User: The target is a DUF192 domain-containing protein from Asticcacaulis.

Its sequence: MIKHAKWLPLFLLLAACQPKPPEREALQVLSAGTSHAFQVEIADDEQERETGLMNRDNLPTGQGMLFLFPDARERAFWMKNTHIPLDIIYISKSGEVISIQKNTMPMNETPLHSFGPAAAVLEINGGKADVLGIKPGDRITHRFFEGKGPMPQ

The starting design, a 93-residue minibinder: MLSVYVEKDGKLVKVKDKETRKEIRSAYRNRMREVSNDPDNRKGRPVSSSANLSFSRVSKDGLVRATYTRPDGRTETYYLEQDDLQKLNSSSD

Computed backbone of the complex, before any changes:
Amino acid sequence: MIKHAKWLPLFLLLAACQPKPPEREALQVLSAGTSHAFQVEIADDEQERETGLMNRDNLPTGQGMLFLFPDARERAFWMKNTHIPLDIIYISKSGEVISIQKNTMPMNETPLHSFGPAAAVLEINGGKADVLGIKPGDRITHRFFEGKGPMPQ
Amino acid sequence: MLSVYVEKDGKLVKVKDKETRKEIRSAYRNRMREVSNDPDNRKGRPVSSSANLSFSRVSKDGLVRATYTRPDGRTETYYLEQDDLQKLNSSSD
């Protein structure tokens, strides 16, 4: 009977070195009585917010990025190093949509103003806000607007 | 050109006065020029608060509610087309 060889397969070592998938959180947009679900990555410090979705070649349907700020202020975003069109949804501290910069042009560094005091920003695929009927005044549901979770830096 | 509206008797009325429209346009352009020229130009940075024009929300119809503060401290409420404001950002380069 052949002795059991104790070896760590190369595949297990490679699997252990693979990057972890991004953590995502549930987010809902309530628009005209319909709830739209997204799975969002969180950007809650200066570096994560500055990087955003830069250098991504795709963003799967139903996914997005939620930018969290320590305060509500008028803000400007841009599409620097951003390869995909986005809808940029500015959100008040209470979770109300302030404004939407729709179907933004990739690589364009022209400032995209919030037109109100934003405490959070949701980025989703360009054109999705129109398809789903998301408008200023709609409500966002996420733990951040309930005062839960880590404080943004 | 920037379309400017004021509320009178519950209705929005287009401001025809060229001096008022020029004043609002200049206030907005100055505010956005500071954002574009900020040497710490990072995504999501607060817009400088020194301007005499501030914003609160956008309507479902794309009208931006703006508060203009005069030198004597009086405030005036104007409504501006979001698309017009965004076009001004592109032309300021």
């Amino acid at each position: 009977m052949i002795k059991h060889a104790k070896w760590l397969p190369l595949f297990l070592l490679l699997a252990a070195c693979q990057p972890k998938p991004p953590e995502r959180e549930a987010l809902q947009v309530l628009s005209a009585g319909t709830s739209h679900a997204f799975q969002v990555e969180i950007a809650d410090d200066e570096q994560e917010r500055e990087t955003g979705l830069m250098n991504r070649d795709n963003l799967p349907t139903g996914q997005g990025m939620l930018f969290l700020f320590p305060d509500a202020r008028e803000r400007a975003f841009w599409m620097k190093n951003t390869h995909i069109p986005l809808d940029i949804i500015y959100i008040s501290k209470s979770g109300e949509v302030i404004s939407i910069q729709k179907n933004t042009m990739p690589m364009n560094e022209t400032p995209l103003h919030s037109f109100g005091p934003a405490a959070a920003v949701l980025e989703i695929n360009g054109g999705k806000a129109d398809v789903l009927g998301i408008k200023p005044g709609d409500r966002i549901t996420h733990r951040f607007f309930e005062g839960k979770g880590p404080m943004p830096q | 050109m920037l379309s400017v509206y004021v509320e009178k008797d519950g209705k929005l009325v287009k401001v025809k006065d060229k001096e008022t429209r020029k004043e609002i346009r200049s206030a907005y352009r100055n505010r956005m020029r500071e954002v574009s020229n900020d040497p710490d130009n990072r995504k999501g940075r607060p817009v400088s608060s020194s301007a005499n024009l501030s914003f609160s929300r956008v309507s479902k119809d794309g009208l931006v509610r703006a508060t203009y503060t005069r030198p004597d401290g009086r405030t005036e409420t104007y409504y501006l087309e979001q698309d017009d404001l965004q076009k001004l950002n592109s032309s300021s380069d």

Where is the site?

Model: It spans target strand residues I98 to Q101 and loops bearing E74 to A76, T110 to H113, F115 to P117, and P136. Every structure and binding effect here comes from computation, not experiment.

User: Each step swaps binder residues in the running best. Is predicted binding enhanced by R31→K/K43→V/S90→Y?

Model: No, it is essentially unaltered, so the start stays. In the first helix, K31 keeps the positive charge and the salt bridge to target E74. Loop residue 43 gives up target F67, F77, W78 and E123, while Y90 packs against target T110. The loop contacts may be dispensable, or their loss offset.

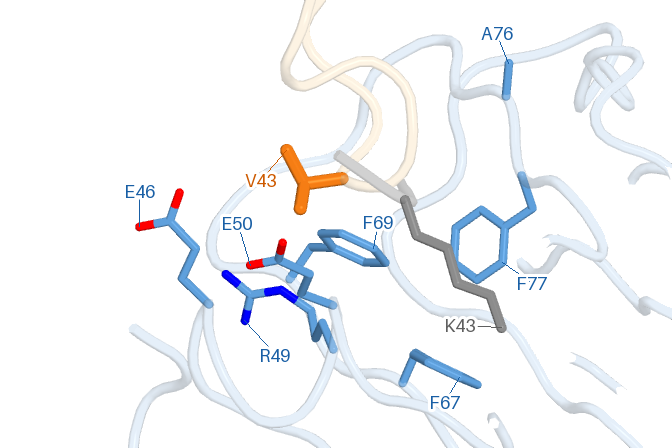
K43→V near target F67 and F77, with the old side chain gray, the new one orange and target residues blue. Each close-up shows one of several predicted models, with close polar atoms joined by dashes; some don't hold up in repeat predictions, and the text doesn't count them.

User: Is the binder improved by G44→L/R45→M/S56→R?

Model: It appears not; predicted binding worsens greatly. Loop residue 44 loses its backbone hydrogen bonds to target R75 and A76, and neighboring K43 loses most of its partners. M45 rests on target R73, and position 56 remains peripheral. Glycine may permit a backbone shape that leucine resists.

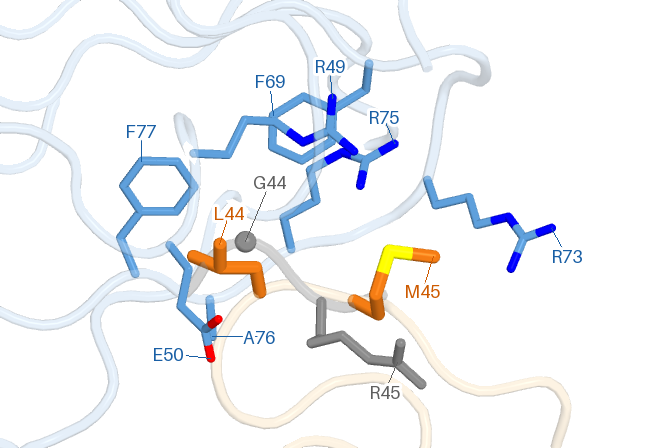
G44→L/R45→M near target R73, R75 and A76.

User: What does G44→P/V64→R/Q82→E do to predicted affinity?

Model: It lowers it sharply, leaving no reliable model of the complex. Proline restricts the loop backbone, and charges replace V64 and Q82, which both lay against target F115. Any of these could be responsible.

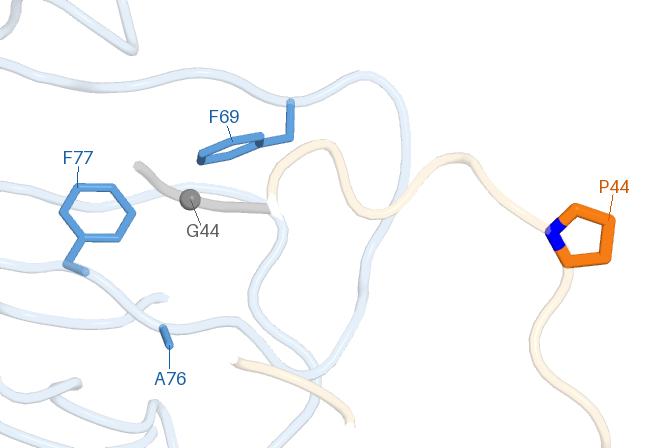
G44→P laid onto the earlier pose, near target F69, A76 and F77.

User: What is the predicted consequence of R42→I/F55→E/V58→I?

Model: Decline. It is large, and the binder shifts. I42 cannot keep the salt bridge to target E46. In the third strand, E55 leaves target E74, H113 and F115 for P117, perhaps repelled by E74. I58 still bonds to target I98 but loses F115.

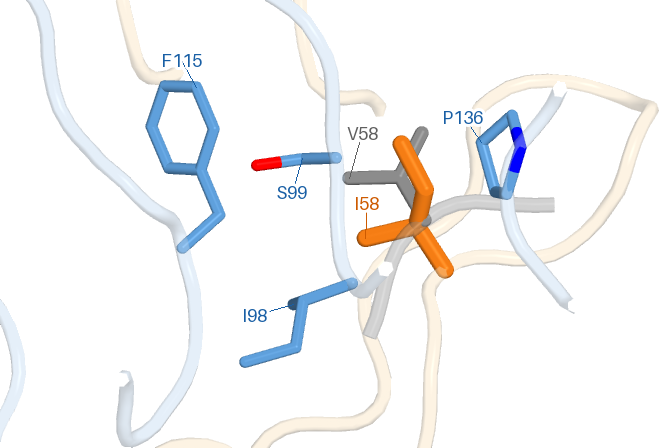
V58→I among target I98, S99, F115 and P136.

User: Tell me whether R31→S/V58→W/K60→W improves predicted affinity.

Model: No, it drops steeply, and no trustworthy pose emerges. Serine cannot form the salt bridge to target E74. The tryptophans may be too bulky where V58 fitted against target S99, F115 and P136, and K60 against target K135.

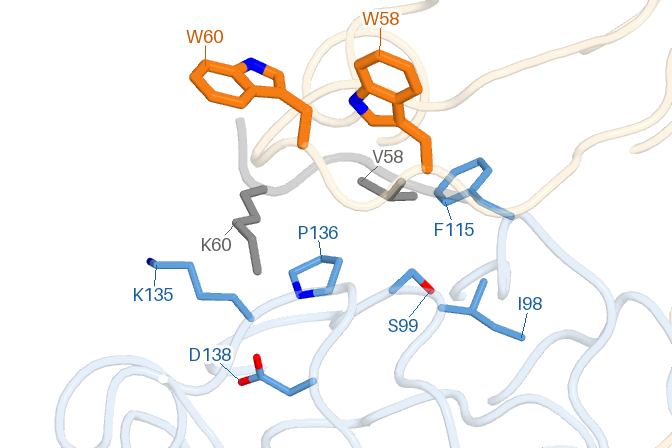
V58→W/K60→W laid onto the earlier pose, near target F115, K135 and P136.

User: Is modelled binding enhanced by N41→I/F55→L/N89→L?

Model: No, it is greatly diminished. I41 and L55 keep their predecessors' partners, but L89 loses the hydrogen bond to target P111, and binder R57 loses its backbone bond to target F115. Leucine may fill position 55 less well than a flat ring.

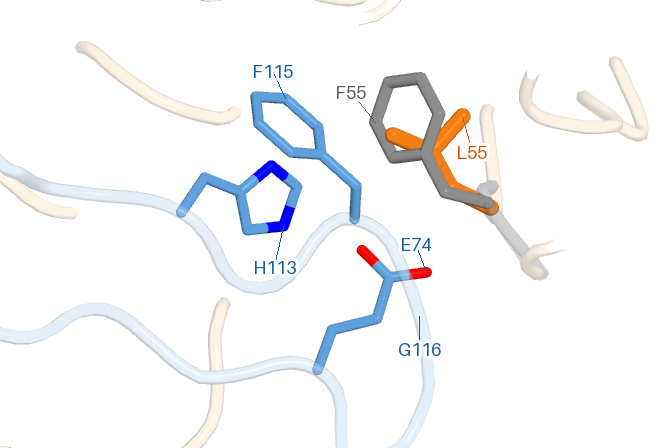
F55→L beside target E74, H113 and F115.

User: Is the binder improved by P46→G/S59→T/N89→V?

Model: It appears so; predicted binding strengthens, and this becomes the running best. In the second helix, V89 trades the hydrogen bond to target P111 for packing on T110. G46 gives up packing on target R73, but its flexibility may allow binder R45's new backbone bond to that residue. T59 only grazes target P136. No swap can take the credit alone.

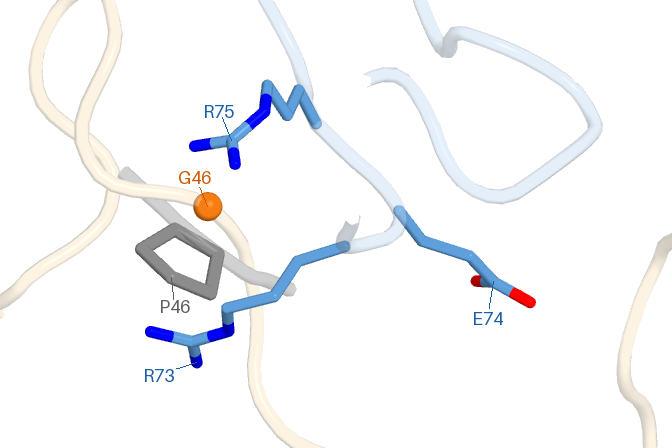
P46→G near target R73, E74 and R75.

User: What does R31→T/S48→P/F55→Y do to computed affinity?

Model: It lowers it. T31 loses the salt bridge to target E74, and P48 has no stable contact. Y55 packs against target E74 and F115 but loses H113 and the backbone bond to E74, so an aromatic ring may not suffice.

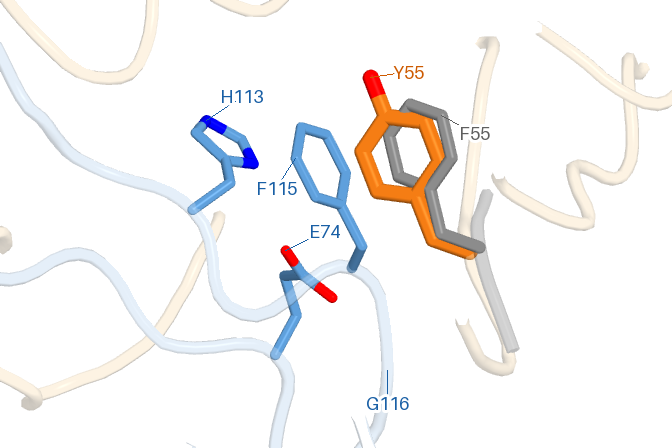
F55→Y beside target E74, H113 and F115.

User: A verdict on the predicted effect of S48→E/F55→I/R57→E?

Model: Decline. The drop is large despite a new salt bridge from E48 to target R73. I55 retains only target F115, while binder positions 57 and 58 lose their backbone bonds to target F115 and I98. Loosening this strand probably outweighs the added charge pair.

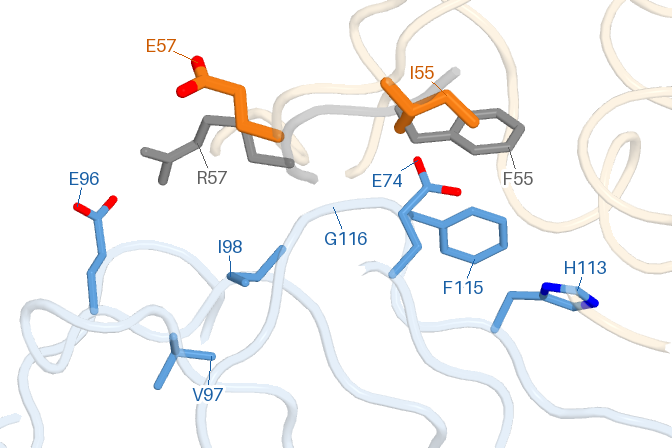
F55→I/R57→E near target E74, I98 and F115.

User: Does V35→I/F55→T/R57→T improve predicted affinity?

Model: No, it falls sharply. I35 moves from target P111 to H113, and T57 keeps its backbone bond. T55 adds hydrogen bonds to target E74, F115 and G116 but loses H113. Polar bonds, which compete with water, may be poor substitutes for a buried ring.

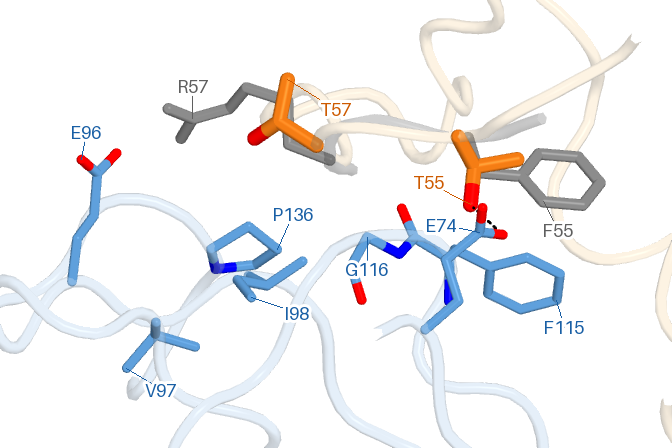
F55→T/R57→T near target E74, F115 and G116.

User: Is predicted binding enhanced by Y28→D/G44→A/V47→S?

Model: No, it is much diminished. D28 loses even tyrosine's light touch on target F115. In the loop, A44 loses the backbone bond to target R75, and S47 those to R73 and E74. Again, the loop may need glycine's freedom in this pose.

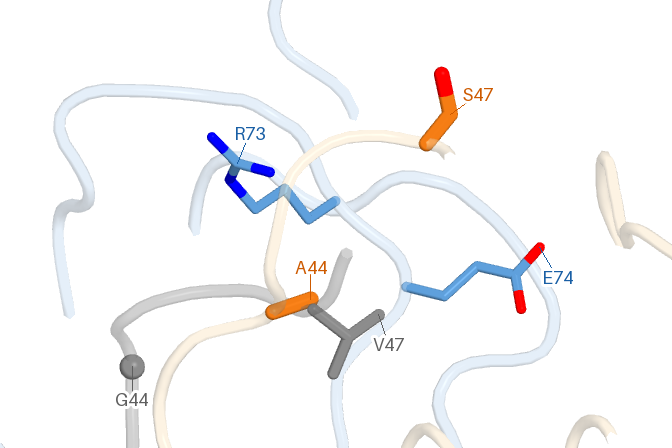
V47→S/G44→A near target R73 and E74, with the old binder laid onto the new pose.

User: Is the binder improved by V47→L/F55→L/V64→T?

Model: It appears not; predicted binding worsens greatly. L47 keeps only its backbone bond to target E74, and L55 loses target H113. In the fourth strand, T64 still meets target F115, but brings a hydroxyl to a greasy contact. Binder Q82 also loses its bond to target I100.

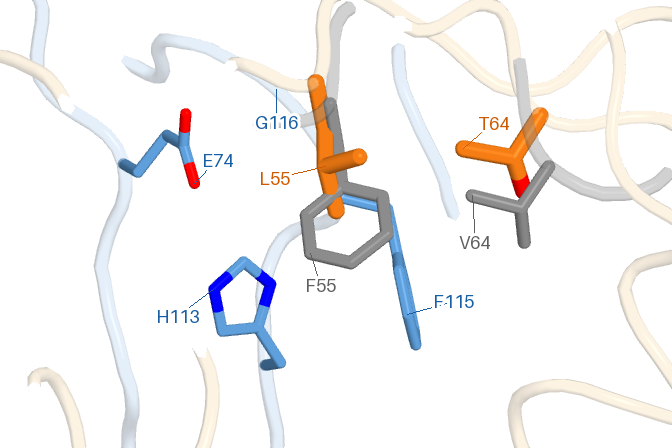
F55→L/V64→T near target E74, H113 and F115.

User: What does G46→P/F55→L/L85→F do to modelled affinity?

Model: It lowers it greatly. Restoring proline brings back packing on target R73, while binder R45's bond to it disappears. L55 again loses target H113. The larger F85 leaves target F115 for P111, possibly for lack of room.

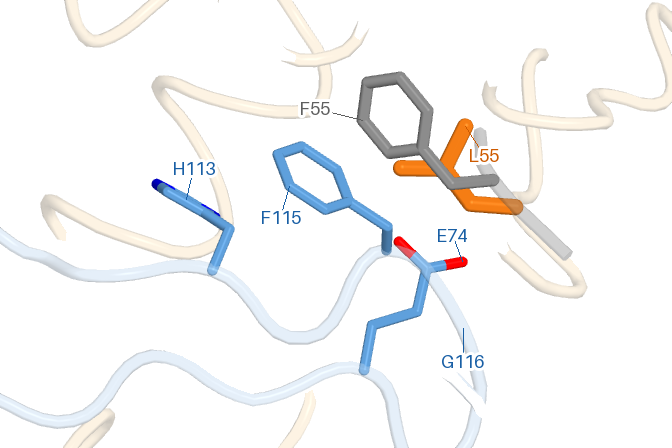
F55→L near target E74, H113 and F115.

User: What is the predicted consequence of P39→V/K43→P/V64→A?

Model: Improvement. This is the new running best. Neither V39 nor P43 holds a lasting contact, so lysine's links to target F67, F77 and E123 are gone, while A64 still packs against target F115. The binder shifts: its Y28 hydrogen-bonds to target H113, and its V35 moves onto target E74 to A76. A reshaped loop or the smaller alanine may allow better seating.

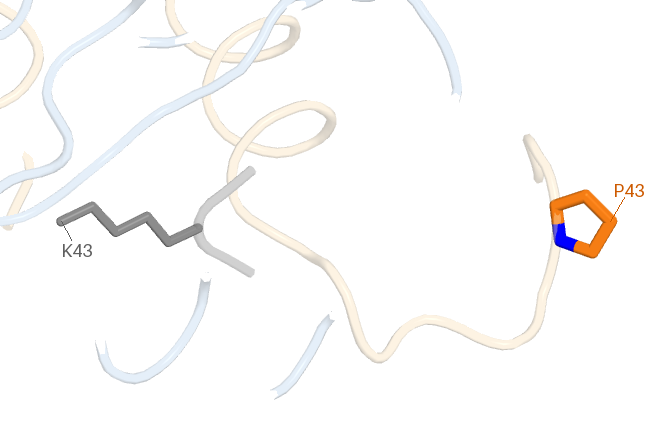
K43→P, with the old binder laid onto the new pose and no target residue close enough to draw.

User: Tell me whether R57→K/V58→L/T59→G improves computed affinity.

Model: No, it drops. K57 and L58 lose the backbone bonds to target F115 and I98, along with valine's packing, while position 59 stays marginal. Valine and threonine favor strands, so replacing both may loosen this edge.

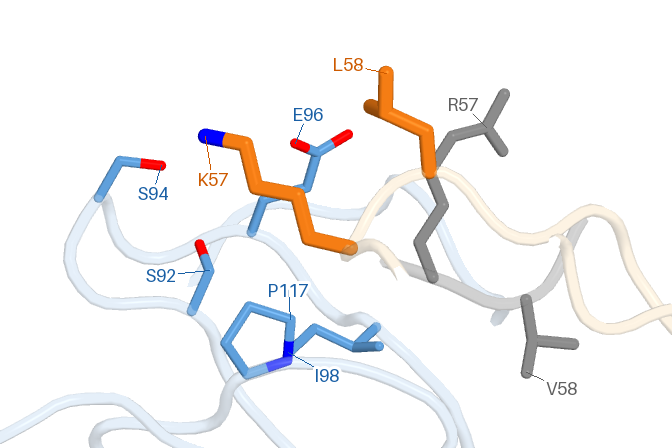
V58→L/R57→K near target E96, I98 and P117, with the old binder laid onto the new pose.

User: Is predicted binding enhanced by A64→M/L85→M/Q86→V?

Model: No, it is diminished, and the pose moves. M64 still touches target F115, but M85 loses it. V86 lacks glutamine's amide, forfeiting hydrogen bonds to target Q101 and P111 as well as packing on L112. The second helix seems to lose much of its grip.

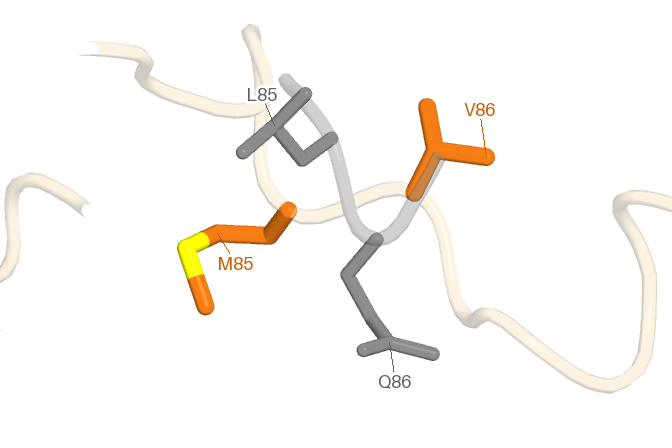
Q86→V/L85→M, with the old binder laid onto the new pose and no target residue close enough to draw.

User: Is the binder improved by R31→K/S36→K/D93→S?

Model: It appears not; predicted binding hardly changes, and the running best stays. K31 again preserves the salt bridge to target E74, and the terminal residue stays off the interface. K36 gains packing on target P111 while binder V35 loses its contacts, perhaps an even trade.

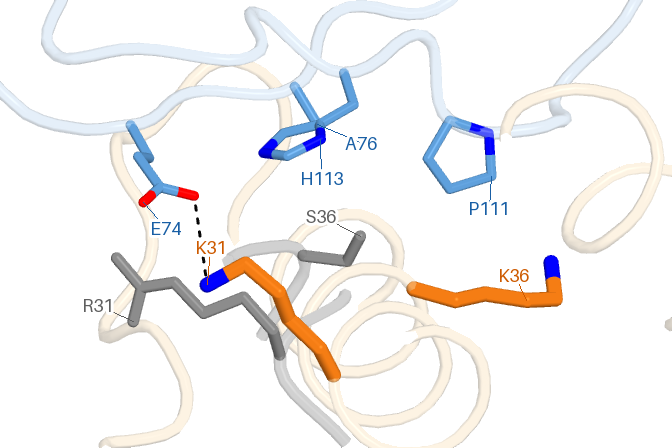
R31→K/S36→K near target E74, P111 and H113.

User: What does Y28→W/S56→N/V58→A do to predicted affinity?

Model: It lowers it. W28 packs against target H113 and F115 but loses tyrosine's hydrogen bond, and N56 remains peripheral. A58 keeps the backbone bond to target I98 yet seems too short to reach S99 and F115. Binder M32 and F55 also lose target H113.

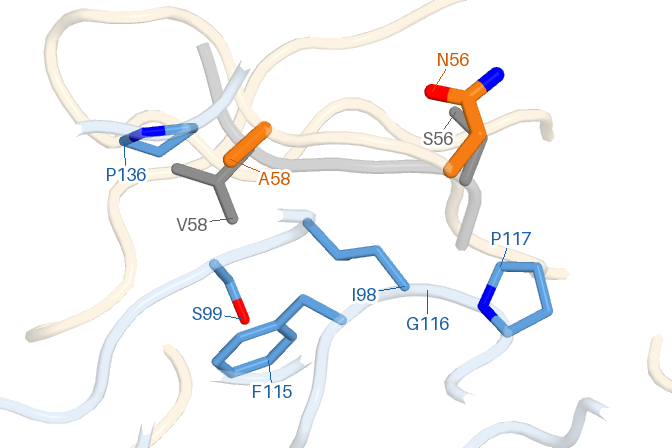
V58→A/S56→N near target I98, S99, F115 and P136.

User: Which design is best overall, and what does this target want?

Model: The best carries P46→G/S59→T/N89→V and P39→V/K43→P/V64→A. It has a confidently modelled interface and is predicted to bind better than the start.

Its sequence: MLSVYVEKDGKLVKVKDKETRKEIRSAYRNRMREVSNDVDNRPGRGVSSSANLSFSRVTKDGLARATYTRPDGRTETYYLEQDDLQKLVSSSD

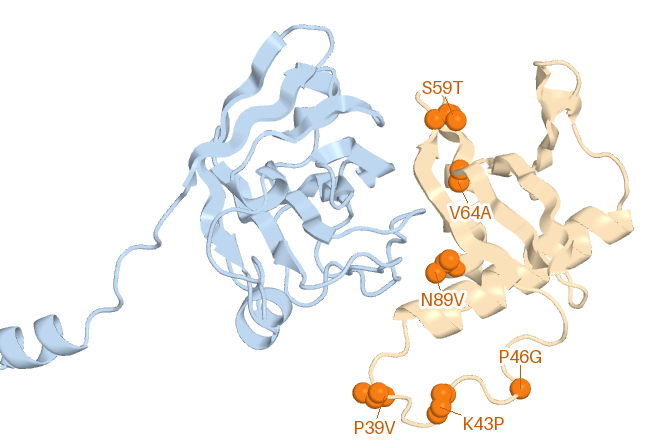
The final complex, with the target pale blue, the binder pale orange and side chains that differ from the start as orange spheres.

Since swaps come in groups, preferences at single positions are inferences. The predictions favor enclosing target F115 with binder Y28, F55, V58, A64, Q82 and L85. Position 55 appears to want phenylalanine, 58 valine, and 64 a small nonpolar side chain; every variant replacing F55 or V58 fares worse. The binder's backbone at 57 and 58 should pair with target F115 and I98.

Around that core, the predictions favor arginine or lysine at binder position 31 for target E74, tyrosine at 28 and methionine at 32 for target H113, and valine at 35 and 89 against the target's loops. Glutamines at binder positions 82 and 86 supply hydrogen bonds to target I100, Q101 and P111.

The binder's K43 contacts look expendable, whereas every variant replacing its G44, all tried in the earlier pose, fares much worse. The predictions also argue against placing charge or extra bulk around target F115, and against trading that packing or the strand's backbone bonds for new polar contacts.